Designing a minibinder against GL24451

The target is GL24451, from the pseudoobscura subgroup.

Target sequence (possibly one domain of the protein): MSMDIRYMTKSWRSFVCKGRTAMKSICHLRKLISDAEYRLNNLHNERGLRTGDKQIRVLNERLANPMATMKMILDKLLIIRDKTCQYLSTTRMCMDDEILCNYEITPNLRTPQLLEILEFLRSRFDPEWEVKEMVVLALDNIGSAEDMEMLIDAWGNCRHAGGEEFSQKLNEYLDALMGNH

Starting binder sequence: VILLFLAKFEYYLKLFERDDDDDDDDDDDDDDEIRRIKRKFRKQSEKYKKQLERALKKGDPSSAKEIIRIALKFALAYQDYRLELREARSRRRR

This is the structural model for those sequences.
């Protein structure tokens, strides 16, 4: 369980970073599509119109990969969130047992401290995931340059699970989990 | 998709209303900062509610995209509000 918690938090950060990269690619491709559409609307010759249409089709085909990447990343984050909830539920059941409620997991970590760590993680991952779910759902429906700036900011939001305060508390908990670095 | 975003808007509004009702005593020893944070978000929530009502009345395809923008902006404002509360409450415990 303790190694899984470290892996989950590291994976969360990695997937958020990969998502930011994919979002920037989406933004860039949509800007290129918008520019190409503007140029096409100002053309009157058939060769230019066919070339412009082909360009836009190729750009839209390229957009599919980063869009699918975002959906895959959201699914990966959901797995992390659900595993956190599962561990939290199991640990709460242990708190009701007279033997397991104060079990020594490591020399510096007992069941109540593990519960505190899992409640901390849930309290931080849940609100982050909720916003990220909305971002991914919005990507299929809005996409102007202004929209993309808002969506990228919302995706990279570190209000709960990515700031200095979060990192400091997480490191304190991880030190307790590992006990014997 | 629009119905999901409307449900998300209502979800965050209800979360705020529950939290605001818990702290409605003005003689409470709450920090002026906590009360200011709640009033700020209450004003923002009323603004977003009015924007949403206008977009729903229009009912055209462009209003569908506006509903999505409004719900997302409201969710972000709610998360800013929660962050400000957490930081203010942390300072008080010192």
């Amino acid at each position: 369980m303790s190694m899984d918690i470290r892996y989950m938090t590291k994976s969360w950060r990695s997937f958020v970073c990969k998502g930011r990269t994919a979002m920037k690619s989406i933004c860039h491709l949509r800007k290129l599509i918008s520019d190409a559409e503007y140029r096409l609307n100002n053309l009157h010759n058939e060769r230019g119109l066919r070339t412009g249409d082909k360009q836009i089709r190729v750009l839209n085909e390229r957009l599919a990969n980063p869009m699918a990447t975002m959906k895959m990343i959201l699914d990966k984050l959901l797995i992390i969130r659900d595993k956190t909830c599962q561990y939290l539920s199991t640990t709460r059941m242990c708190m009701d047992d007279e033997i397991l409620c104060n079990y020594e997991i490591t020399p510096n970590l007992r069941t109540p401290q593990l519960l505190e760590i899992l409640e901390f993680l849930r309290s931080r991952f849940d609100p982050e995931w909720e916003v990220k779910e909305m971002v991914v759902l919005a990507l299929d429906n809005i996409g102007s340059a202004e929209d993309m700036e808002m969506l990228i900011d919302a995706w990279g939001n570190c209000r709960h699970a990515g700031g200095e305060e979060f990192s400091q508390k997480l490191n304190e908990y991880l030190d307790a989990l590992m006990g014997n670095h | 998709v629009i119905l999901l975003f409307l449900a998300k808007f209502e979800y965050y509004l209800k979360l705020f209303e529950r939290d605001d009702d818990d702290d409605d005593d003005d003689d409470d020893d709450d920090d002026d900062e906590i009360r200011r944070i709640k009033r700020k978000f209450r004003k923002q929530s009323e603004k977003y509610k009015k924007q949403l009502e206008r977009a729903l009345k229009k009912g055209d395809p462009s209003s569908a995209k506006e509903i999505i923008r409004i719900a997302l902006k409201f969710a972000l404002a709610y998360q800013d509000y929660r962050l400000e509360l957490r930081e203010a409450r942390s300072r008080r415990r010192r």

Every structure and binding outcome here comes from prediction, and none has been measured.

1. What does Y11K/Q79H do to the starting binder? Predicted binding is improved. On the binder's first helix, K11 replaces tyrosine's hydrogen bond to the target's E130 with a salt bridge. On the third helix, H79 keeps glutamine's hydrogen bond to target H160 and its contact with V131, while also reaching P127. Complementary charge and a ring that can still hydrogen bond are both plausible gains, though their effects cannot be separated. Both substitutions are carried forward.

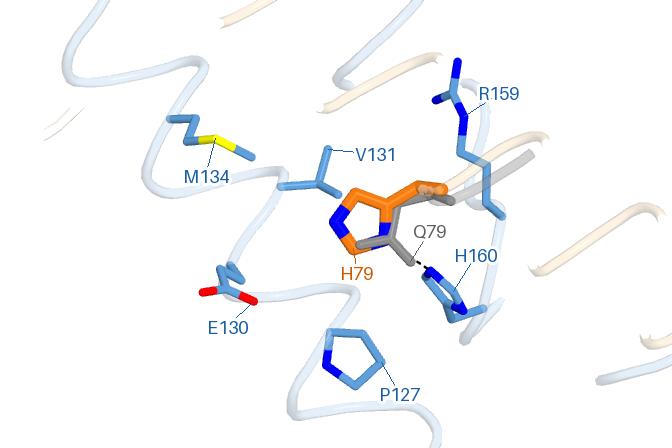
Q79H near target P127, V131 and H160, with the old side chain in gray, the new one in orange and target residues in blue. The close-ups each come from a single predicted structure, whose polar contacts are dashed; the text follows the consensus of the predictions, so the two can differ.

2. How does the new design respond to R69V/H79F? The pair is predicted to be strongly deleterious. On the third helix, valine gives up arginine's salt bridge to target D147 and its contact with I142, touching M150 instead. F79 still lies against the target's P127, V131 and H160, but cannot form histidine's hydrogen bond. Either lost polar interaction could be responsible, and Y11K/Q79H remains the best design so far.

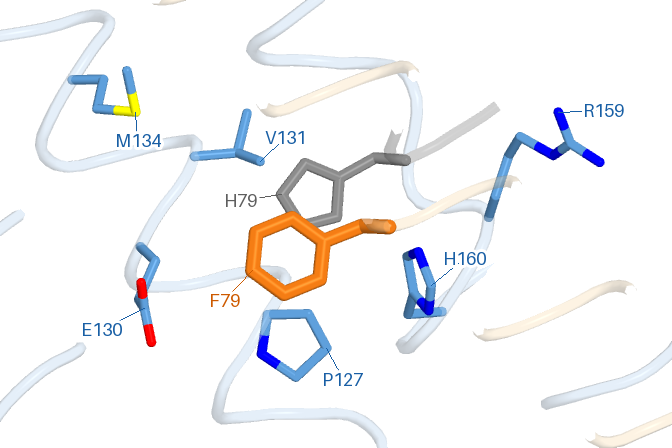
H79F beside target P127, E130, V131 and H160.

3. What happens with K11H/R86K? This mutant is predicted to impair binding and is set aside. H11 loses the salt bridge to target E130 and finds no lasting replacement. Further along the binder, R86 had hydrogen bonded to the backbone of target R159 and paired with E165. Lysine does neither, yet stays near the like charge of R124. Keeping a positive charge evidently does not preserve the contacts of arginine's longer, branched tip.

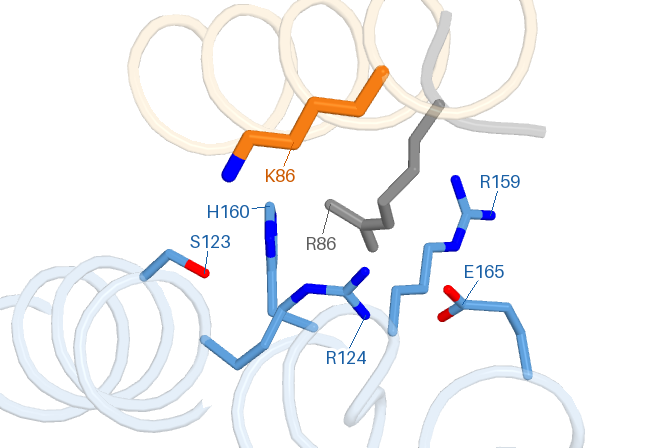
R86K among target R124, R159, H160 and E165.

4. Where does F5H/L83R leave the design? Predicted binding is essentially unchanged, so neither substitution is kept. In the first helix, F5 rests on the target's M134, L137 and A138. Histidine lets go of L137 but holds the other two and hydrogen bonds to the backbone of M134. R83 stays against target R159, as leucine did, adding a hydrogen bond to N157 along with possible charge repulsion. The gains and losses may simply cancel.

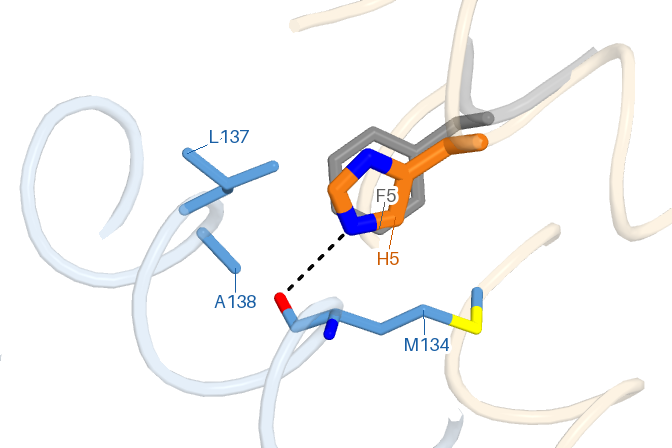
F5H next to target M134, L137 and A138.

5. What is the effect of K8R/R86Y? It is predicted to be neutral, and the best design so far stays the same. In the first helix, R8 retains lysine's salt bridge to target E133 and contact with M134, but trades a salt bridge to E130 for a backbone hydrogen bond. Y86 loses arginine's bonds to target E165 and the R159 backbone. It does, however, lie against R124, H160 and E165 and hydrogen bond to H160, which may compensate.

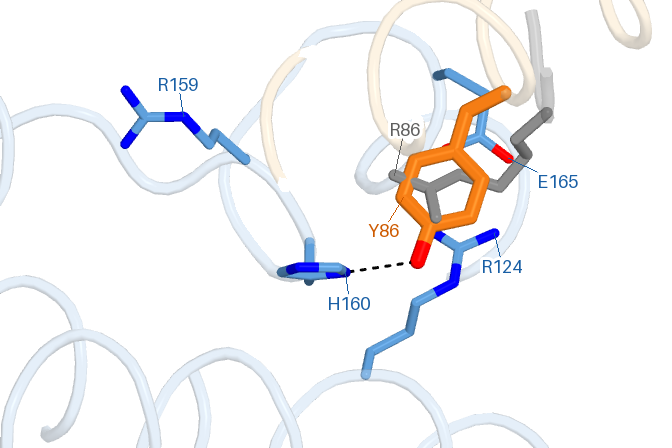
R86Y with target R124, R159, H160 and E165.

6. How does A75E/H79F/L83T, all in the third helix, fare? Predicted binding is sharply reduced, and the mutant is dropped. E75 still touches target M134, as alanine did, but brings a negative charge close to E130. F79 again lacks the hydrogen bond to target H160, and the short T83 only grazes R159, where leucine made firm contact. All three are plausible liabilities, with H79F now common to two large predicted losses.

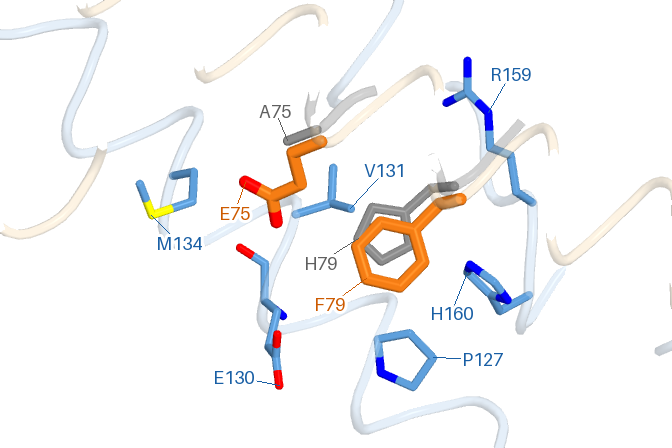
H79F and A75E near target P127, E130, V131, M134 and H160.

7. What follows from I68L/L76D/D80Y? These third-helix substitutions are predicted to diminish binding greatly and are not retained. The binder shifts on the target, with L68 meeting V135 in place of N141 and I142. D76 abandons leucine's nonpolar contact with target A154 and forms a salt bridge with R159, the former partner of binder D80. Y80 has no stable contact. Moving the acid apparently does not make up for the disruption, although the shifted pose makes individual effects hard to read.

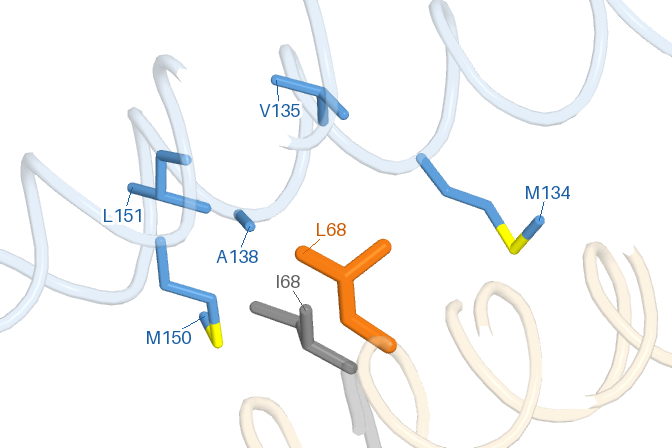
I68L near target M134, V135 and A138, with the old binder laid onto the new pose.

8. And K65D/L76W/R86Q? Here the prediction is a large drop in binding, leaving the best design so far in place. D65, on the third helix, keeps lysine's contact with target I142 but puts an acid near D147. W76 spreads beyond A154 to the target's V131 and N157, while binder H79 loses touch with V131. Q86 exchanges arginine's contacts for a hydrogen bond to target S123. Repulsion, crowding and the loss of R86 could each contribute.

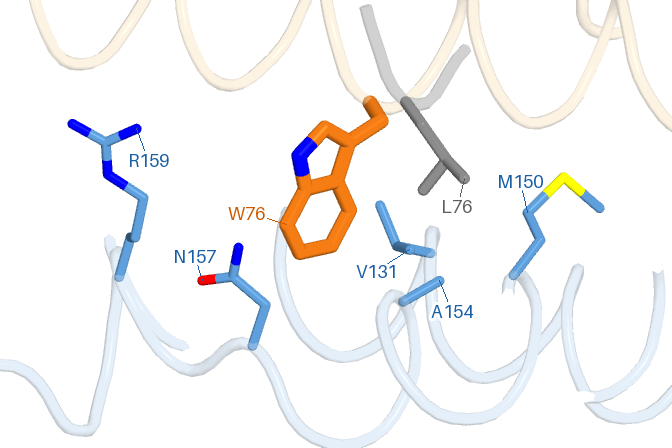
L76W among target V131, M150, A154, N157 and R159.

9. What does V1K/F5K/D80L bring? It is predicted to impair binding severely, so it goes no further. At the binder's N-terminus, K1 loses valine's contact with target N141. K5 hydrogen bonds to N141 instead, leaving the nonpolar M134, L137 and A138 patch that phenylalanine covered. L80 touches target C158 but cannot replace aspartate's salt bridge to R159. A likely reading is that charge has gone where a ring fits and been removed where it had a partner.

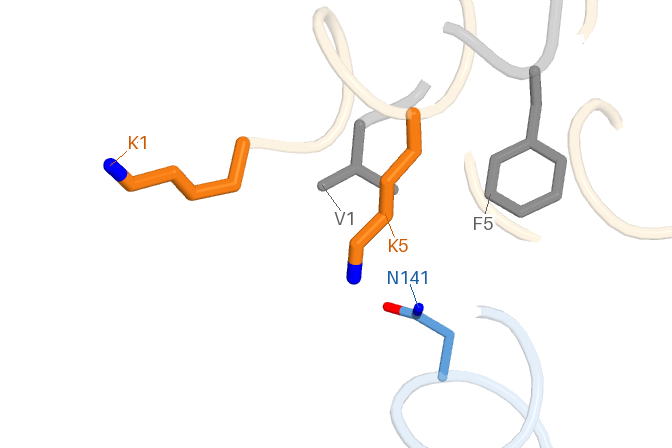
F5K and V1K near target N141, with the old binder laid onto the new pose.

10. How does V1S/L4F/A75G compare? This combination is predicted to be beneficial. In the first helix, L4 reached only the target's L137, whereas F4 extends across E133, M134 and L137. S1 and G75 merely brush target N141 and M134, respectively, making less contact than the residues they replace. Binder R86 also swaps its salt bridge to target E165 for a hydrogen bond to H160. The broader aromatic contact is the most apparent explanation, but it is not tested alone. All three substitutions join Y11K/Q79H in the best design so far.

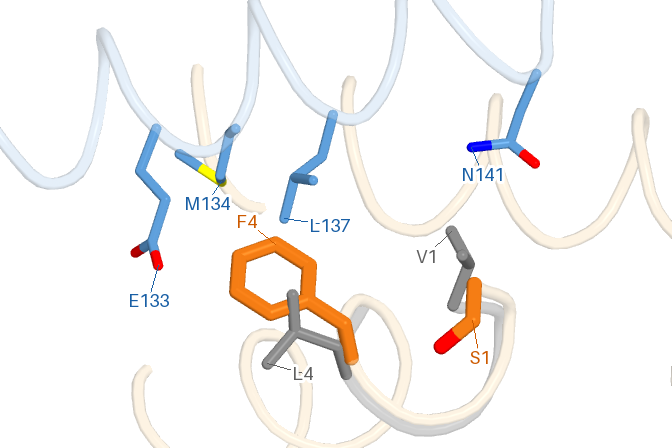
L4F and V1S alongside target E133, M134, L137 and N141.

11. What comes of F4M/R86W on this background? Predicted binding is reduced, and the pair is discarded. M4 contacts only target L137, much as leucine did. W86 scarcely reaches target R124 and loses arginine's hydrogen bonds to the R159 backbone and H160. Binder H79 also switches its hydrogen bond from target H160 to E130. The result fits a preference for a ring at position 4, though the changes around H160 could explain it too.

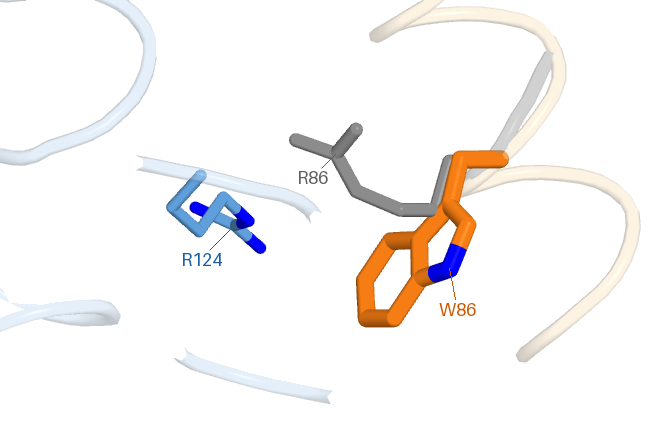
R86W near target R124, with the old binder laid onto the new pose.

12. Does L83R/S90E make a difference? The mutant is predicted to be neutral and is not adopted. R83 lies along target R159 just as leucine does. Near the end of the third helix, S90 had no lasting contact, while E90 forms salt bridges with the target's R124 and K169 but also approaches the acidic E165. That repulsion, or the exposure of these bridges to water, may explain why they bring no net predicted gain.

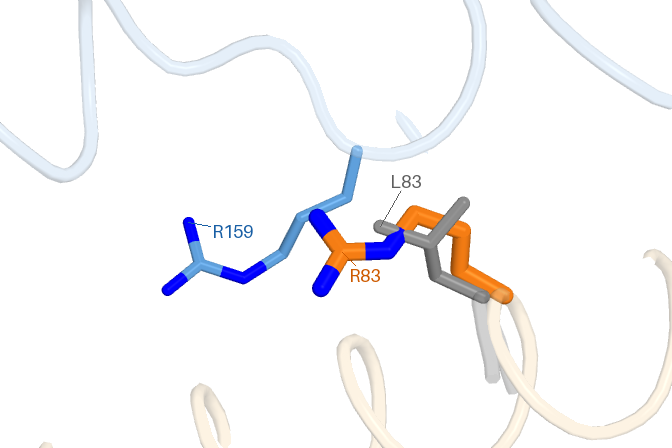
L83R beside target R159.

13. What about F5V/H79I? Predicted binding falls steeply, and the best design so far is unchanged. The small V5 no longer holds the target's M134, L137 and A138, and neighboring binder F4 slips away from E133 and M134. I79 touches a broad stretch of the target, including P127, V131 and H160, but makes no hydrogen bond. As with phenylalanine at position 79, nonpolar contact may be a poor substitute, although F5V could account for much of the loss.

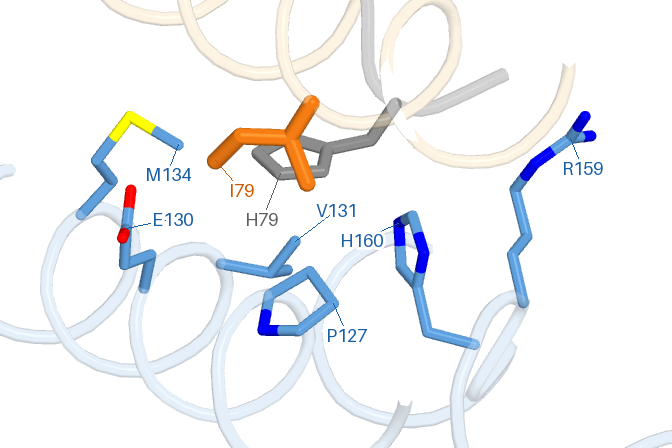
H79I among target P127, E130, V131, M134 and H160.

14. What results from D21K/R42K/E84D? Predicted binding stays about the same, and the substitutions are left behind. They fall in the binder's first, second and third helices, respectively, and none of these positions makes sustained contact with the target before or after. That probably explains why even the charge reversal at position 21 is tolerated.

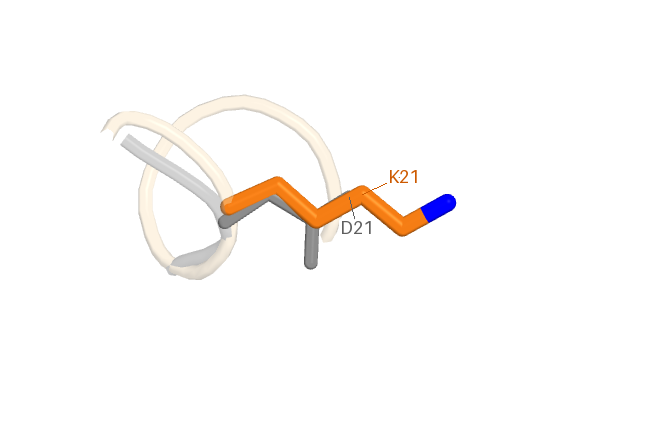
D21K, with no target residue close enough to be drawn.

15. How does Y12F/L76P turn out? It is predicted to be highly deleterious and is not kept. The mutant cannot be placed on the target with confidence, so its contacts are unknown. Beforehand, binder Y12 hydrogen bonded to target E130 and touched M134, while L76 sat against M150 and A154. Phenylalanine lacks the hydroxyl for that bond, and proline tends to break helices. A distorted third helix is a reasonable suspect, but the two effects are not separated.

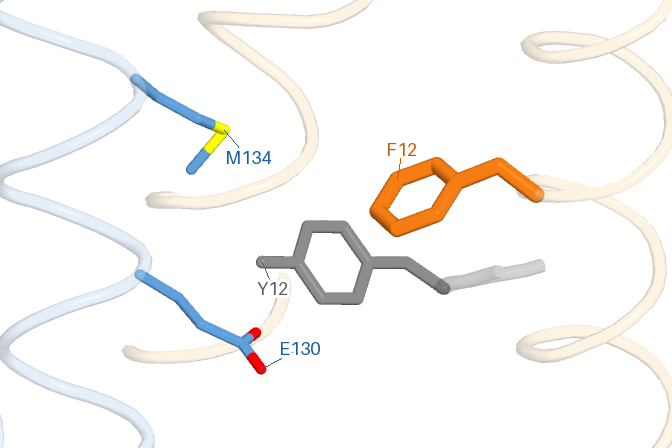
Y12F near target E130 and M134, with the mutant laid onto the earlier design's pose.

16. What does D29E/R82L change? Predicted binding is effectively unaltered, so this pair is not carried forward. Position 29 lies in a binder loop and has no stable target contact with either acid. In the third helix, L82 settles against target H160, which arginine only skimmed, while binder K8 loses contact with M134. These small adjustments seem to add up to little.

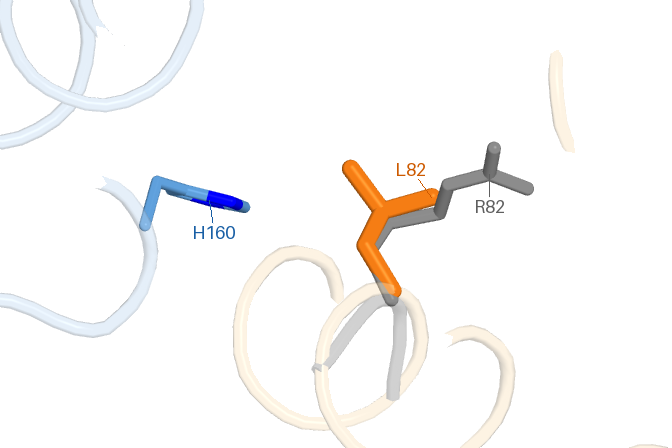
R82L next to target H160.

The best design overall is the mutant from step 10, which carries V1S/L4F/Y11K/A75G/Q79H. It has a confidently modelled interface and is predicted to bind better than the starting design.

Final binder sequence: SILFFLAKFEKYLKLFERDDDDDDDDDDDDDDEIRRIKRKFRKQSEKYKKQLERALKKGDPSSAKEIIRIALKFGLAYHDYRLELREARSRRRR

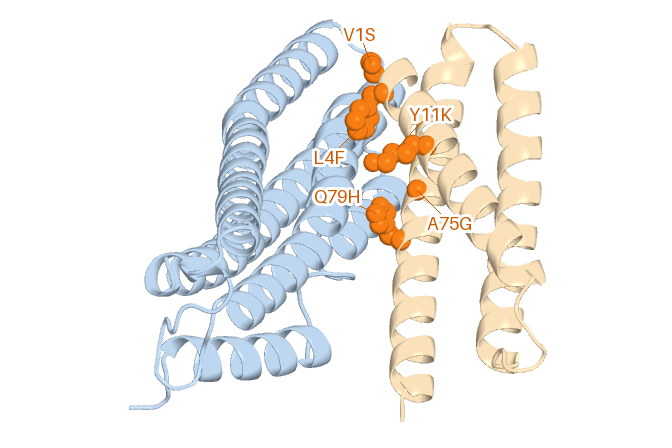
The whole final complex, with the target in pale blue, the binder in pale orange and side chains that differ from the start as orange spheres.

What does this target want from a binder? The predictions favor an interface carried by the first and third helices, although every preference is inferred from substitutions made in groups. On the first helix, they favor rings at positions 4 and 5 over the target's M134 and L137, with phenylalanine at both and histidine apparently tolerated at 5. The target's acidic E133 and E130 are met by a basic residue at 8, lysine at 11 and the hydroxyl of Y12.

On the third helix, binder K65, I68, L72, K73 and L76 cover the target's N141, I142, M150 and A154, while R69 and D80 supply opposite charges for target D147 and R159. Position 79 appears to need a side chain that can hydrogen bond to target H160, as histidine does. Arginine at 86, or possibly tyrosine, engages the same target loop, and leucine or arginine at 83 is long enough to lie along R159.

The predictions argue against valine or lysine at binder position 5, purely nonpolar side chains at 79, and losing the salt bridges at 11, 69 and 80. They also disfavor acids at 65 or 75, near the target's own acids, and aspartate, tryptophan or proline in place of L76. Changes away from the interface, or extra salt bridges at its edge, bring no clear predicted benefit.